Substitutions in a minibinder against Nodulation protein L

The surface of Nodulation protein L covered by this binder consisted mostly of loops, with short stretches of strand and a little helix. The binder was a helical miniprotein of 93 residues. Nothing was measured in a laboratory: every structure and outcome here was a computed prediction.

Target sequence: MITEKQKMLAGEYYIASDPELQADVQRAAQWMDRFNASQSRTPKQTGALLREGLGQVGEDCIVRPPFYCDYGYNIALGTAVFINFNCCILDVGSVTIGDQTLIGPGVQILTADHPRDPEQRRQMLEYGRPVHIGRNVWIGAGAIILPGVTIGNDAIIGAGSVVTRDVPARATAMGNPARVKTTVPTGDRP

Starting binder sequence: GEAFDRAISAHAEMLGEASDSQLQPKMDRAITDFIANKSSPPQTVDGFKRIFASLSSPEARRQLRRAVEAVAMILDDADARRLLSETADLFDQ

Computed backbone of the complex, before any changes:
Amino acid sequence: MITEKQKMLAGEYYIASDPELQADVQRAAQWMDRFNASQSRTPKQTGALLREGLGQVGEDCIVRPPFYCDYGYNIALGTAVFINFNCCILDVGSVTIGDQTLIGPGVQILTADHPRDPEQRRQMLEYGRPVHIGRNVWIGAGAIILPGVTIGNDAIIGAGSVVTRDVPARATAMGNPARVKTTVPTGDRP
Amino acid sequence: GEAFDRAISAHAEMLGEASDSQLQPKMDRAITDFIANKSSPPQTVDGFKRIFASLSSPEARRQLRRAVEAVAMILDDADARRLLSETADLFDQ
Repeated sequence: MITEKQKMLAGEYYIASDPELQADVQRAAQWMDRFNASQSRTPKQTGALLREGLGQVGEDCIVRPPFYCDYGYNIALGTAVFINFNCCILDVGSVTIGDQTLIGPGVQILTADHPRDPEQRRQMLEYGRPVHIGRNVWIGAGAIILPGVTIGNDAIIGAGSVVTRDVPARATAMGNPARVKTTVPTGDRP
Repeated sequence: GEAFDRAISAHAEMLGEASDSQLQPKMDRAITDFIANKSSPPQTVDGFKRIFASLSSPEARRQLRRAVEAVAMILDDADARRLLSETADLFDQ
């Protein structure tokens, strides 16, 4: 018999009120209470605490409290990722953030989605779509990243943007909905 | 290597049997696995070609094109160019 947690992790419709998932949310909430209780930790203490709460955390990551998530364990950070104040990552689906990516304050990364059919929503069905963010991305303050989006390496997301579709590598996108404004080409250099 | 080959074979089988409503979550899982495994470019190209061979619907093939592009956006520049160039003829229709 497939569990609701197995359905969630597979990106299938699931019921969030399931006792196993509620226990996972409670564990994440307790971790957030600890993480958000102090602004004065050393980098080593911060790294250790991040590895307790998140699924994968590379070396030299900085996450400034407060930080919010659903589960924590579906979040993977590369090396030297910087996440500024007041960020929220709803990780019912997978969230990957590549090396050296800089995330401005108040950014929301959303993997949680709901059926478009009202009757299915009335049944309290949810599902997740992953968000993948490449290396060396700069996400401006207050941006909102919607479920299922991939943001390519070296991209820039303008502050306050709502990213509804994939953003190519090296592109700058901004607005609501975000649109690609410029792209820095990869040069052929010996 | 062999773990990646098993994962790709599983994805090819699941996607080949999927109804249209099942395609998106199964494709999302495939993209996540490609990104997480950081496989060499030849293995990644072979993986996508094997998945393509299992697909029969135009919608599934369009979603696979998007999957290739998403993975390429996360790869290093040289690997991305190789992936895109070596899979380009799959999507020439």

At the start, the binder's helix 2 lay against target Ala10, Gly11, Arg129, Pro130 and His132. Helix 4 met the target around Thr150, Asn153 and Asp166, and binder Asp76, in the following loop, formed a salt bridge with target Arg135. Each round made substitutions in the current lead, meaning the best binder design up to that point.

1. I31R: predicted binding deteriorated versus the starting design. Ile31, in helix 2, had only grazed target His132, and the arginine variant could not be placed reliably on the target. So faint a contact explained little, though the isoleucine may have supported the binder's own packing in a way a charged residue could not.

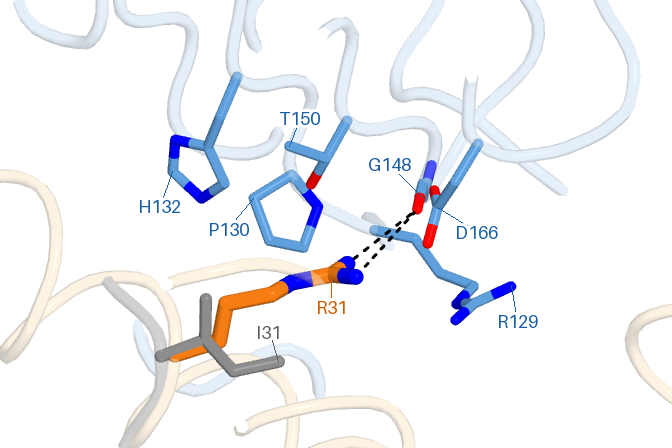
I31R near target Arg129, Pro130 and His132, with the old side chain in gray, the new one in orange and target residues in blue. Dashes in these pictures mark polar contacts in a single prediction; the text follows the consensus of the predictions, so the two can differ.

2. In the predictions, Q24R/T44L appeared to compromise binding severely. Gln24, in helix 2, had hydrogen-bonded to target Arg129 and rested against it, while Thr44, in helix 3, had no lasting target contact. The variant found no well-defined binding position. Repulsion between the two arginines was a plausible cause, but neither substitution was tested alone.

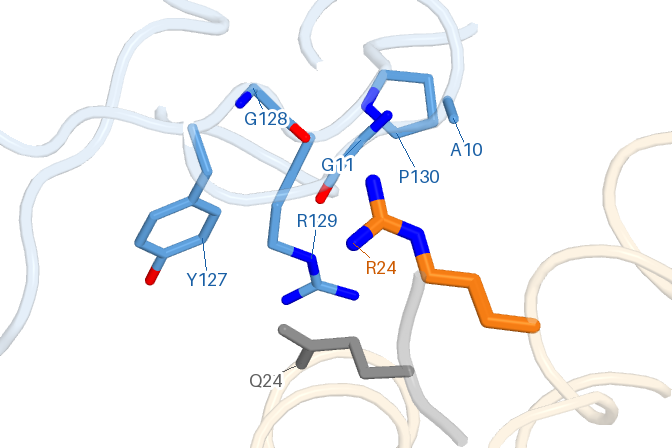
Q24R, overlaid on the earlier design's pose, near target Tyr127, Arg129 and Pro130.

3. For the P25K variant, predicted affinity declined sharply. Pro25, in helix 2, had sat against target Gly11, and with lysine no dependable complex emerged. Glycine allows a close approach to the backbone, which probably suited a compact proline ring better than a long, charged chain.

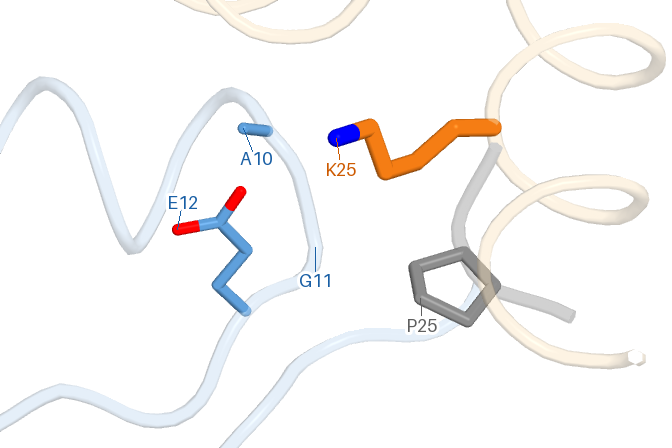
P25K, overlaid on the earlier pose, beside target Ala10, Gly11 and Glu12.

4. In terms of predicted binding, A36R was an improvement over the current lead. Ala36, in helix 2, had made no consistent contact, whereas Arg36 hydrogen-bonded to target Ser94 and lay against target Thr96. Its length and hydrogen-bonding tip apparently brought a polar strand surface within reach. A36R was carried forward.

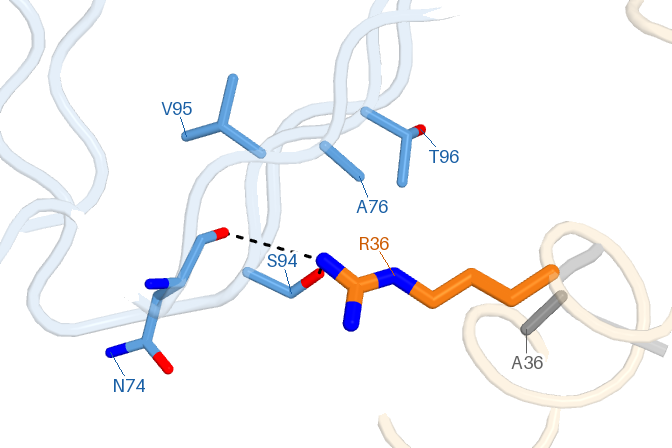
A36R with target Asn74, Ser94, Val95 and Thr96.

5. I74Q: modelled binding deteriorated greatly versus the current lead. Ile74, in helix 4, had packed against target Thr150 and hydrogen-bonded through its backbone to target Asn153. The variant's placement was uncertain. Because glutamine could offer the same backbone bond, the loss of a nonpolar side chain was the likelier cause.

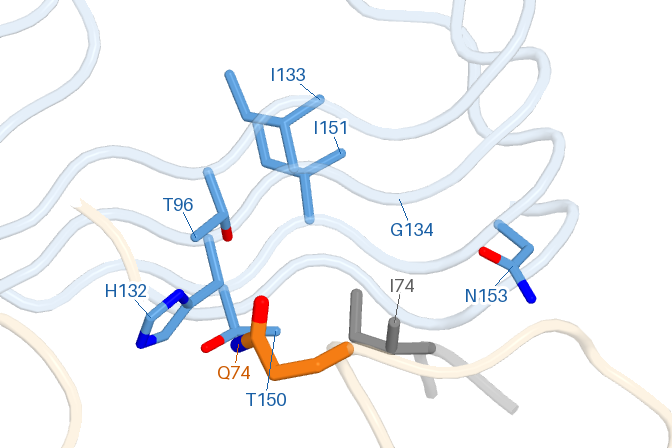
I74Q, superimposed on the earlier pose, among target His132, Thr150 and Asn153.

6. As modelled, R36Y/A70L appeared to weaken binding greatly. It replaced the arginine that reached target Ser94 and Thr96 and enlarged Ala70, which sat in helix 4 against target Thr150. No convincing arrangement of the two proteins remained. Tyrosine may have failed to reproduce arginine's hydrogen bonding, or branched leucine may have crowded the threonine; the two effects could not be separated.

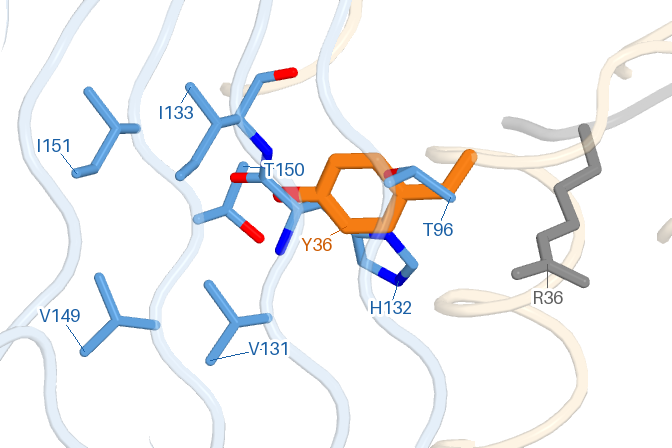
R36Y, overlaid on the earlier pose, with target Thr96, His132 and Thr150.

7. For the D28F/A70N variant, computed affinity fell steeply. Asp28, in helix 2, had formed a salt bridge with target Arg129 and touched target Pro130. Phenylalanine removed that charge, while asparagine put an amide where binder Ala70 had met target Thr150. Either could have contributed to the loss of a well-defined complex.

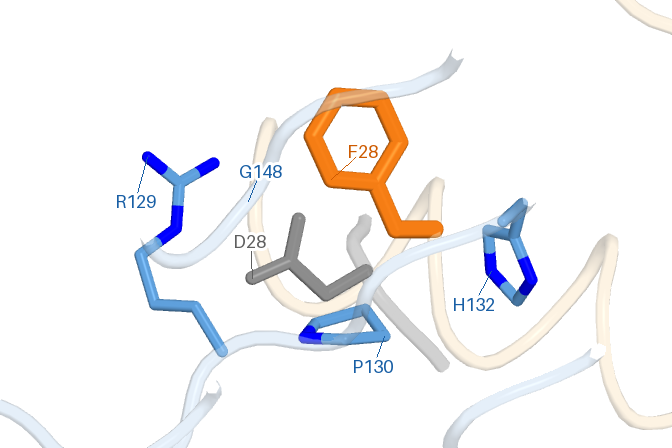
D28F, set on the earlier pose, near target Arg129, Pro130 and His132.

8. In terms of expected binding, D28L/R29G was a large step backward. Binder Asp28 again lost the charge that paired with target Arg129. Its helix 2 neighbour Arg29 had leaned on target Ala10 and hydrogen-bonded to that residue's backbone. The variant had no reliable placement, perhaps because of the missing salt bridge, or because glycine gave up those contacts and loosened the helix.

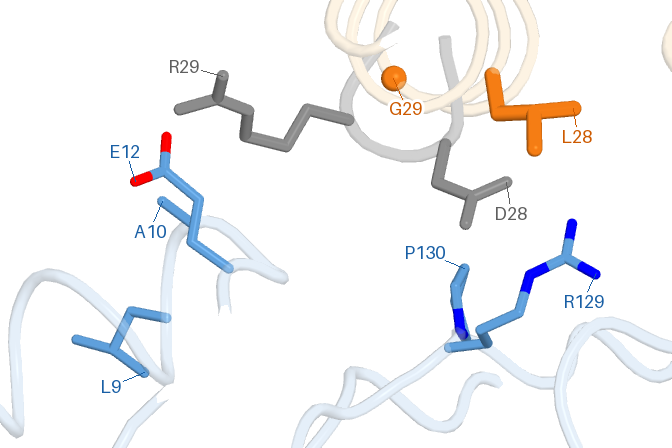
D28L/R29G, overlaid on the earlier pose, with target Ala10, Arg129 and Pro130.

9. R66Y/D77W: predicted binding dropped far below that of the current lead. Arg66, in helix 4, had paired with target Asp166 at the start but held no steady contact in this lead. Asp77, in helix 5, had formed a salt bridge with target Arg170 and touched target Thr186. With both residues aromatic, the binding position became uncertain. Losing the Asp77 charge pair was one possible reason, though an effect of Tyr66 could not be excluded.

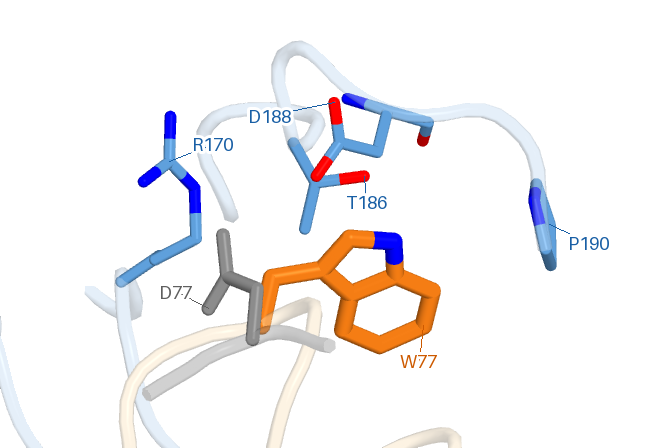
D77W, superimposed on the earlier pose, near target Arg170 and Thr186.

10. In the predictions, A70K/I74F appeared to boost binding. Both positions lay in helix 4. Where alanine had only touched target Thr150, Lys70 hydrogen-bonded to it and to the backbone of target Gly148, and lay against target Asp166 in a salt bridge. Phe74 kept isoleucine's contacts with target Thr150 and Asn153 and spread onto His132, Ile133 and Gly134. Meanwhile, binder Arg36 exchanged its earlier contacts for hydrogen bonds to target Thr96 and the backbone of Val95. Both the charge pairing and the broader ring plausibly helped, and the two substitutions were carried forward together.

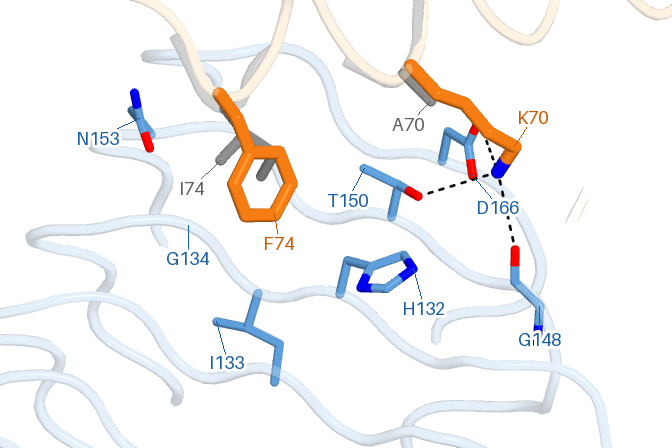
A70K/I74F with target His132, Gly134, Gly148, Thr150 and Asp166.

11. For the Q24D/I35G variant, modelled affinity declined steeply. In helix 2, Gln24 had engaged target Arg129 and Ile35 had rested on target His132; the variant could not be positioned with confidence. Aspartate, despite its complementary charge, may have been too short to reproduce glutamine's contacts. Glycine also removed a packing side chain and may have destabilized the helix.

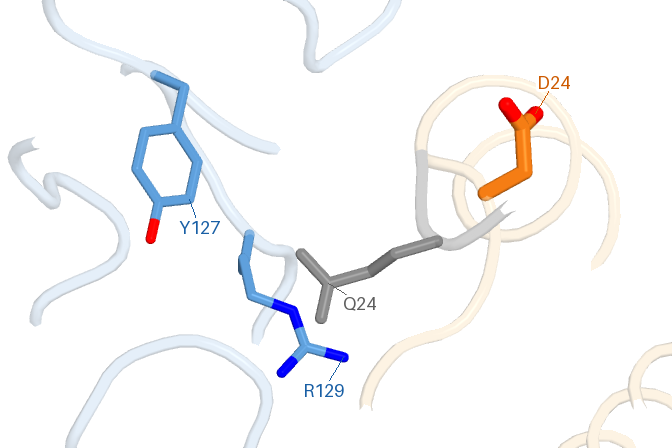
Q24D, overlaid on the earlier pose, beside target Tyr127 and Arg129.

12. In terms of predicted binding, Q24D/R36V was a major step backward from the current lead. Binder Arg36 had by then been hydrogen-bonding to target Thr96 and the backbones of Asn74 and Val95, which valine's short, nonpolar side chain could not do. No dependable complex emerged. Because the Gln24 contact with target Arg129 was altered too, the decline could not be assigned to either substitution.

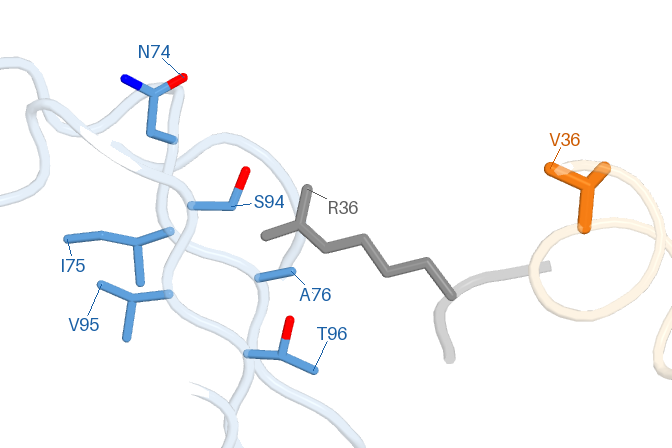
R36V, set on the earlier pose, with target Asn74, Val95 and Thr96.

13. R29M/I35V: computed binding deteriorated versus the current lead. Both helix 2 positions kept their partners, Met29 against target Ala10 and Val35 against target His132, so the contacts did not account for the decline. The smaller valine may have fitted less snugly, or the arginine's charge may have been useful near target Glu12.

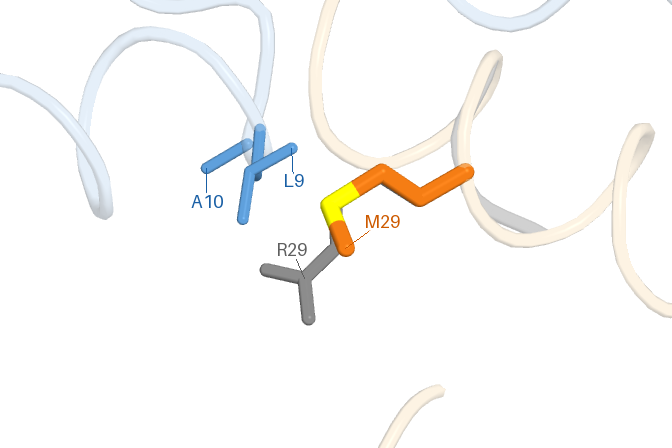
R29M beside target Leu9 and Ala10.

14. As modelled, K70N appeared to compromise binding severely. Binder Lys70 had linked target Gly148, Thr150 and Asp166, and with asparagine the binder had no clear placement. The shorter, neutral amide could not form the salt bridge and probably could not span the same partners. This single substitution supported the importance of lysine in this lead, without settling its share of the gain in round 10.

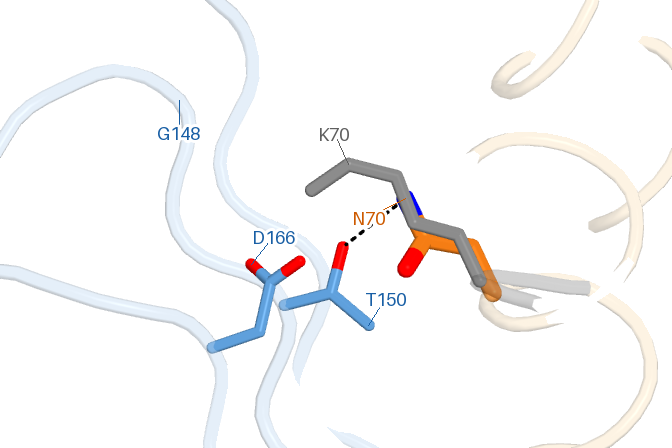
K70N with target Gly148, Thr150 and Asp166.

15. For the S39Y variant, predicted affinity improved. Position 39 lay in the loop after helix 2, and neither serine nor tyrosine made a lasting target contact. Elsewhere, binder Pro25 gained a contact with target Glu12. An indirect shift in how the helix sat was possible, but the contacts gave no clear explanation. S39Y was carried forward.

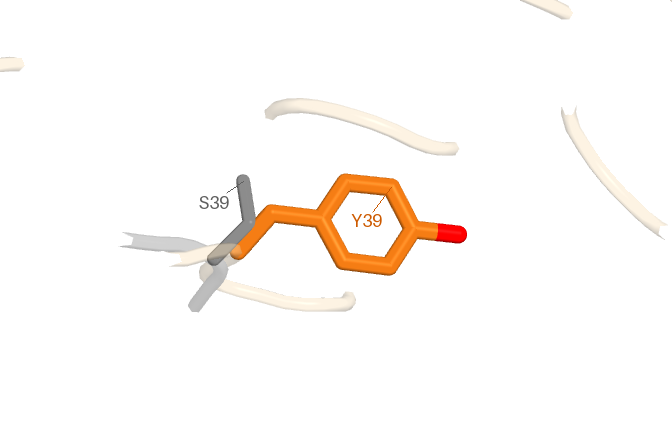
S39Y, with no target residue close enough to be drawn.

16. In terms of expected binding, I31R was a large step backward from the current lead. As in round 1, binder Ile31 had only brushed target His132, and arginine left the complex poorly defined. A decline in both backgrounds suggested that this position tolerated a long, positive side chain badly, whether through disturbed packing or proximity to target Arg129.

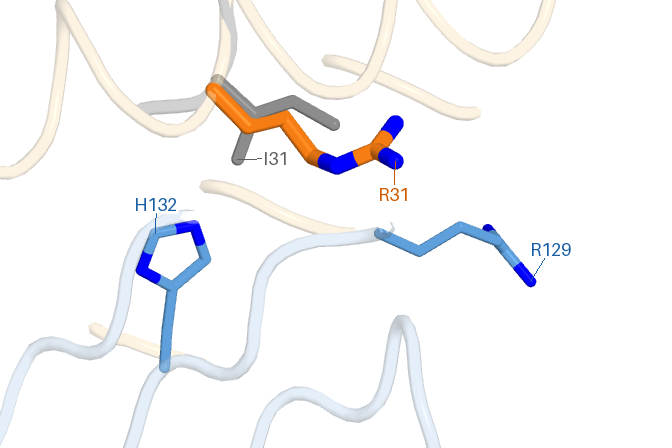
I31R near target Arg129 and His132.

The best design overall was the lead from round 15, carrying A36R/S39Y/A70K/I74F. Its predicted binding was far better than that of the start, and its interface was modelled with confidence.

Final binder sequence: GEAFDRAISAHAEMLGEASDSQLQPKMDRAITDFIRNKYSPPQTVDGFKRIFASLSSPEARRQLRRAVEKVAMFLDDADARRLLSETADLFDQ

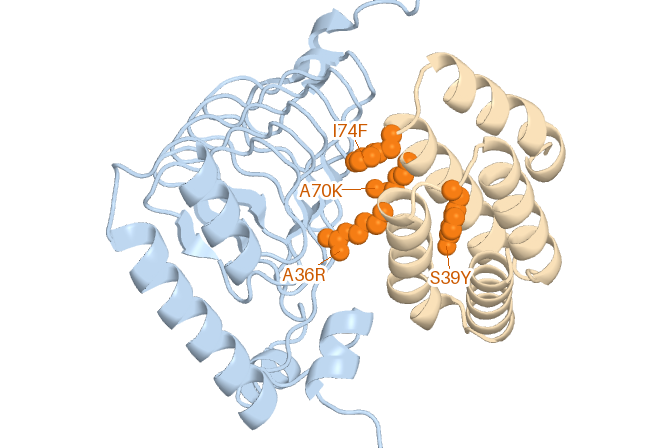
The whole final complex, with the target in pale blue, the binder in pale orange and the side chains of A36R/S39Y/A70K/I74F as orange spheres.

On binder helix 4, the predictions favored a long, positive side chain at position 70 to reach target Gly148, Thr150 and Asp166, together with a broad nonpolar one at 74 against target His132, Ile133, Gly134 and Thr150. On helix 2, they favored a long hydrogen-bond donor at 36, where arginine reached target Asn74, Val95 and Thr96. Tyrosine at 39 was preferred for unclear reasons.

The favored interface also retained compact Pro25 against target Gly11, Gln24 and acidic Asp28 at target Arg129, Arg29 on target Ala10, Ile35 on target His132 and Asp77 by target Thr186. Of these, only Pro25 was tested alone. Binder Lys26, Thr32, Met73 and Asp76 made further contacts but were never varied. The clearest things to avoid, by prediction, were lysine at 25, arginine at 31, asparagine at 70 and glutamine at 74. Paired substitutions also argued, less directly, against a charge at 24, a nonpolar residue at 28, replacing Arg36, or putting glycine into helix 2.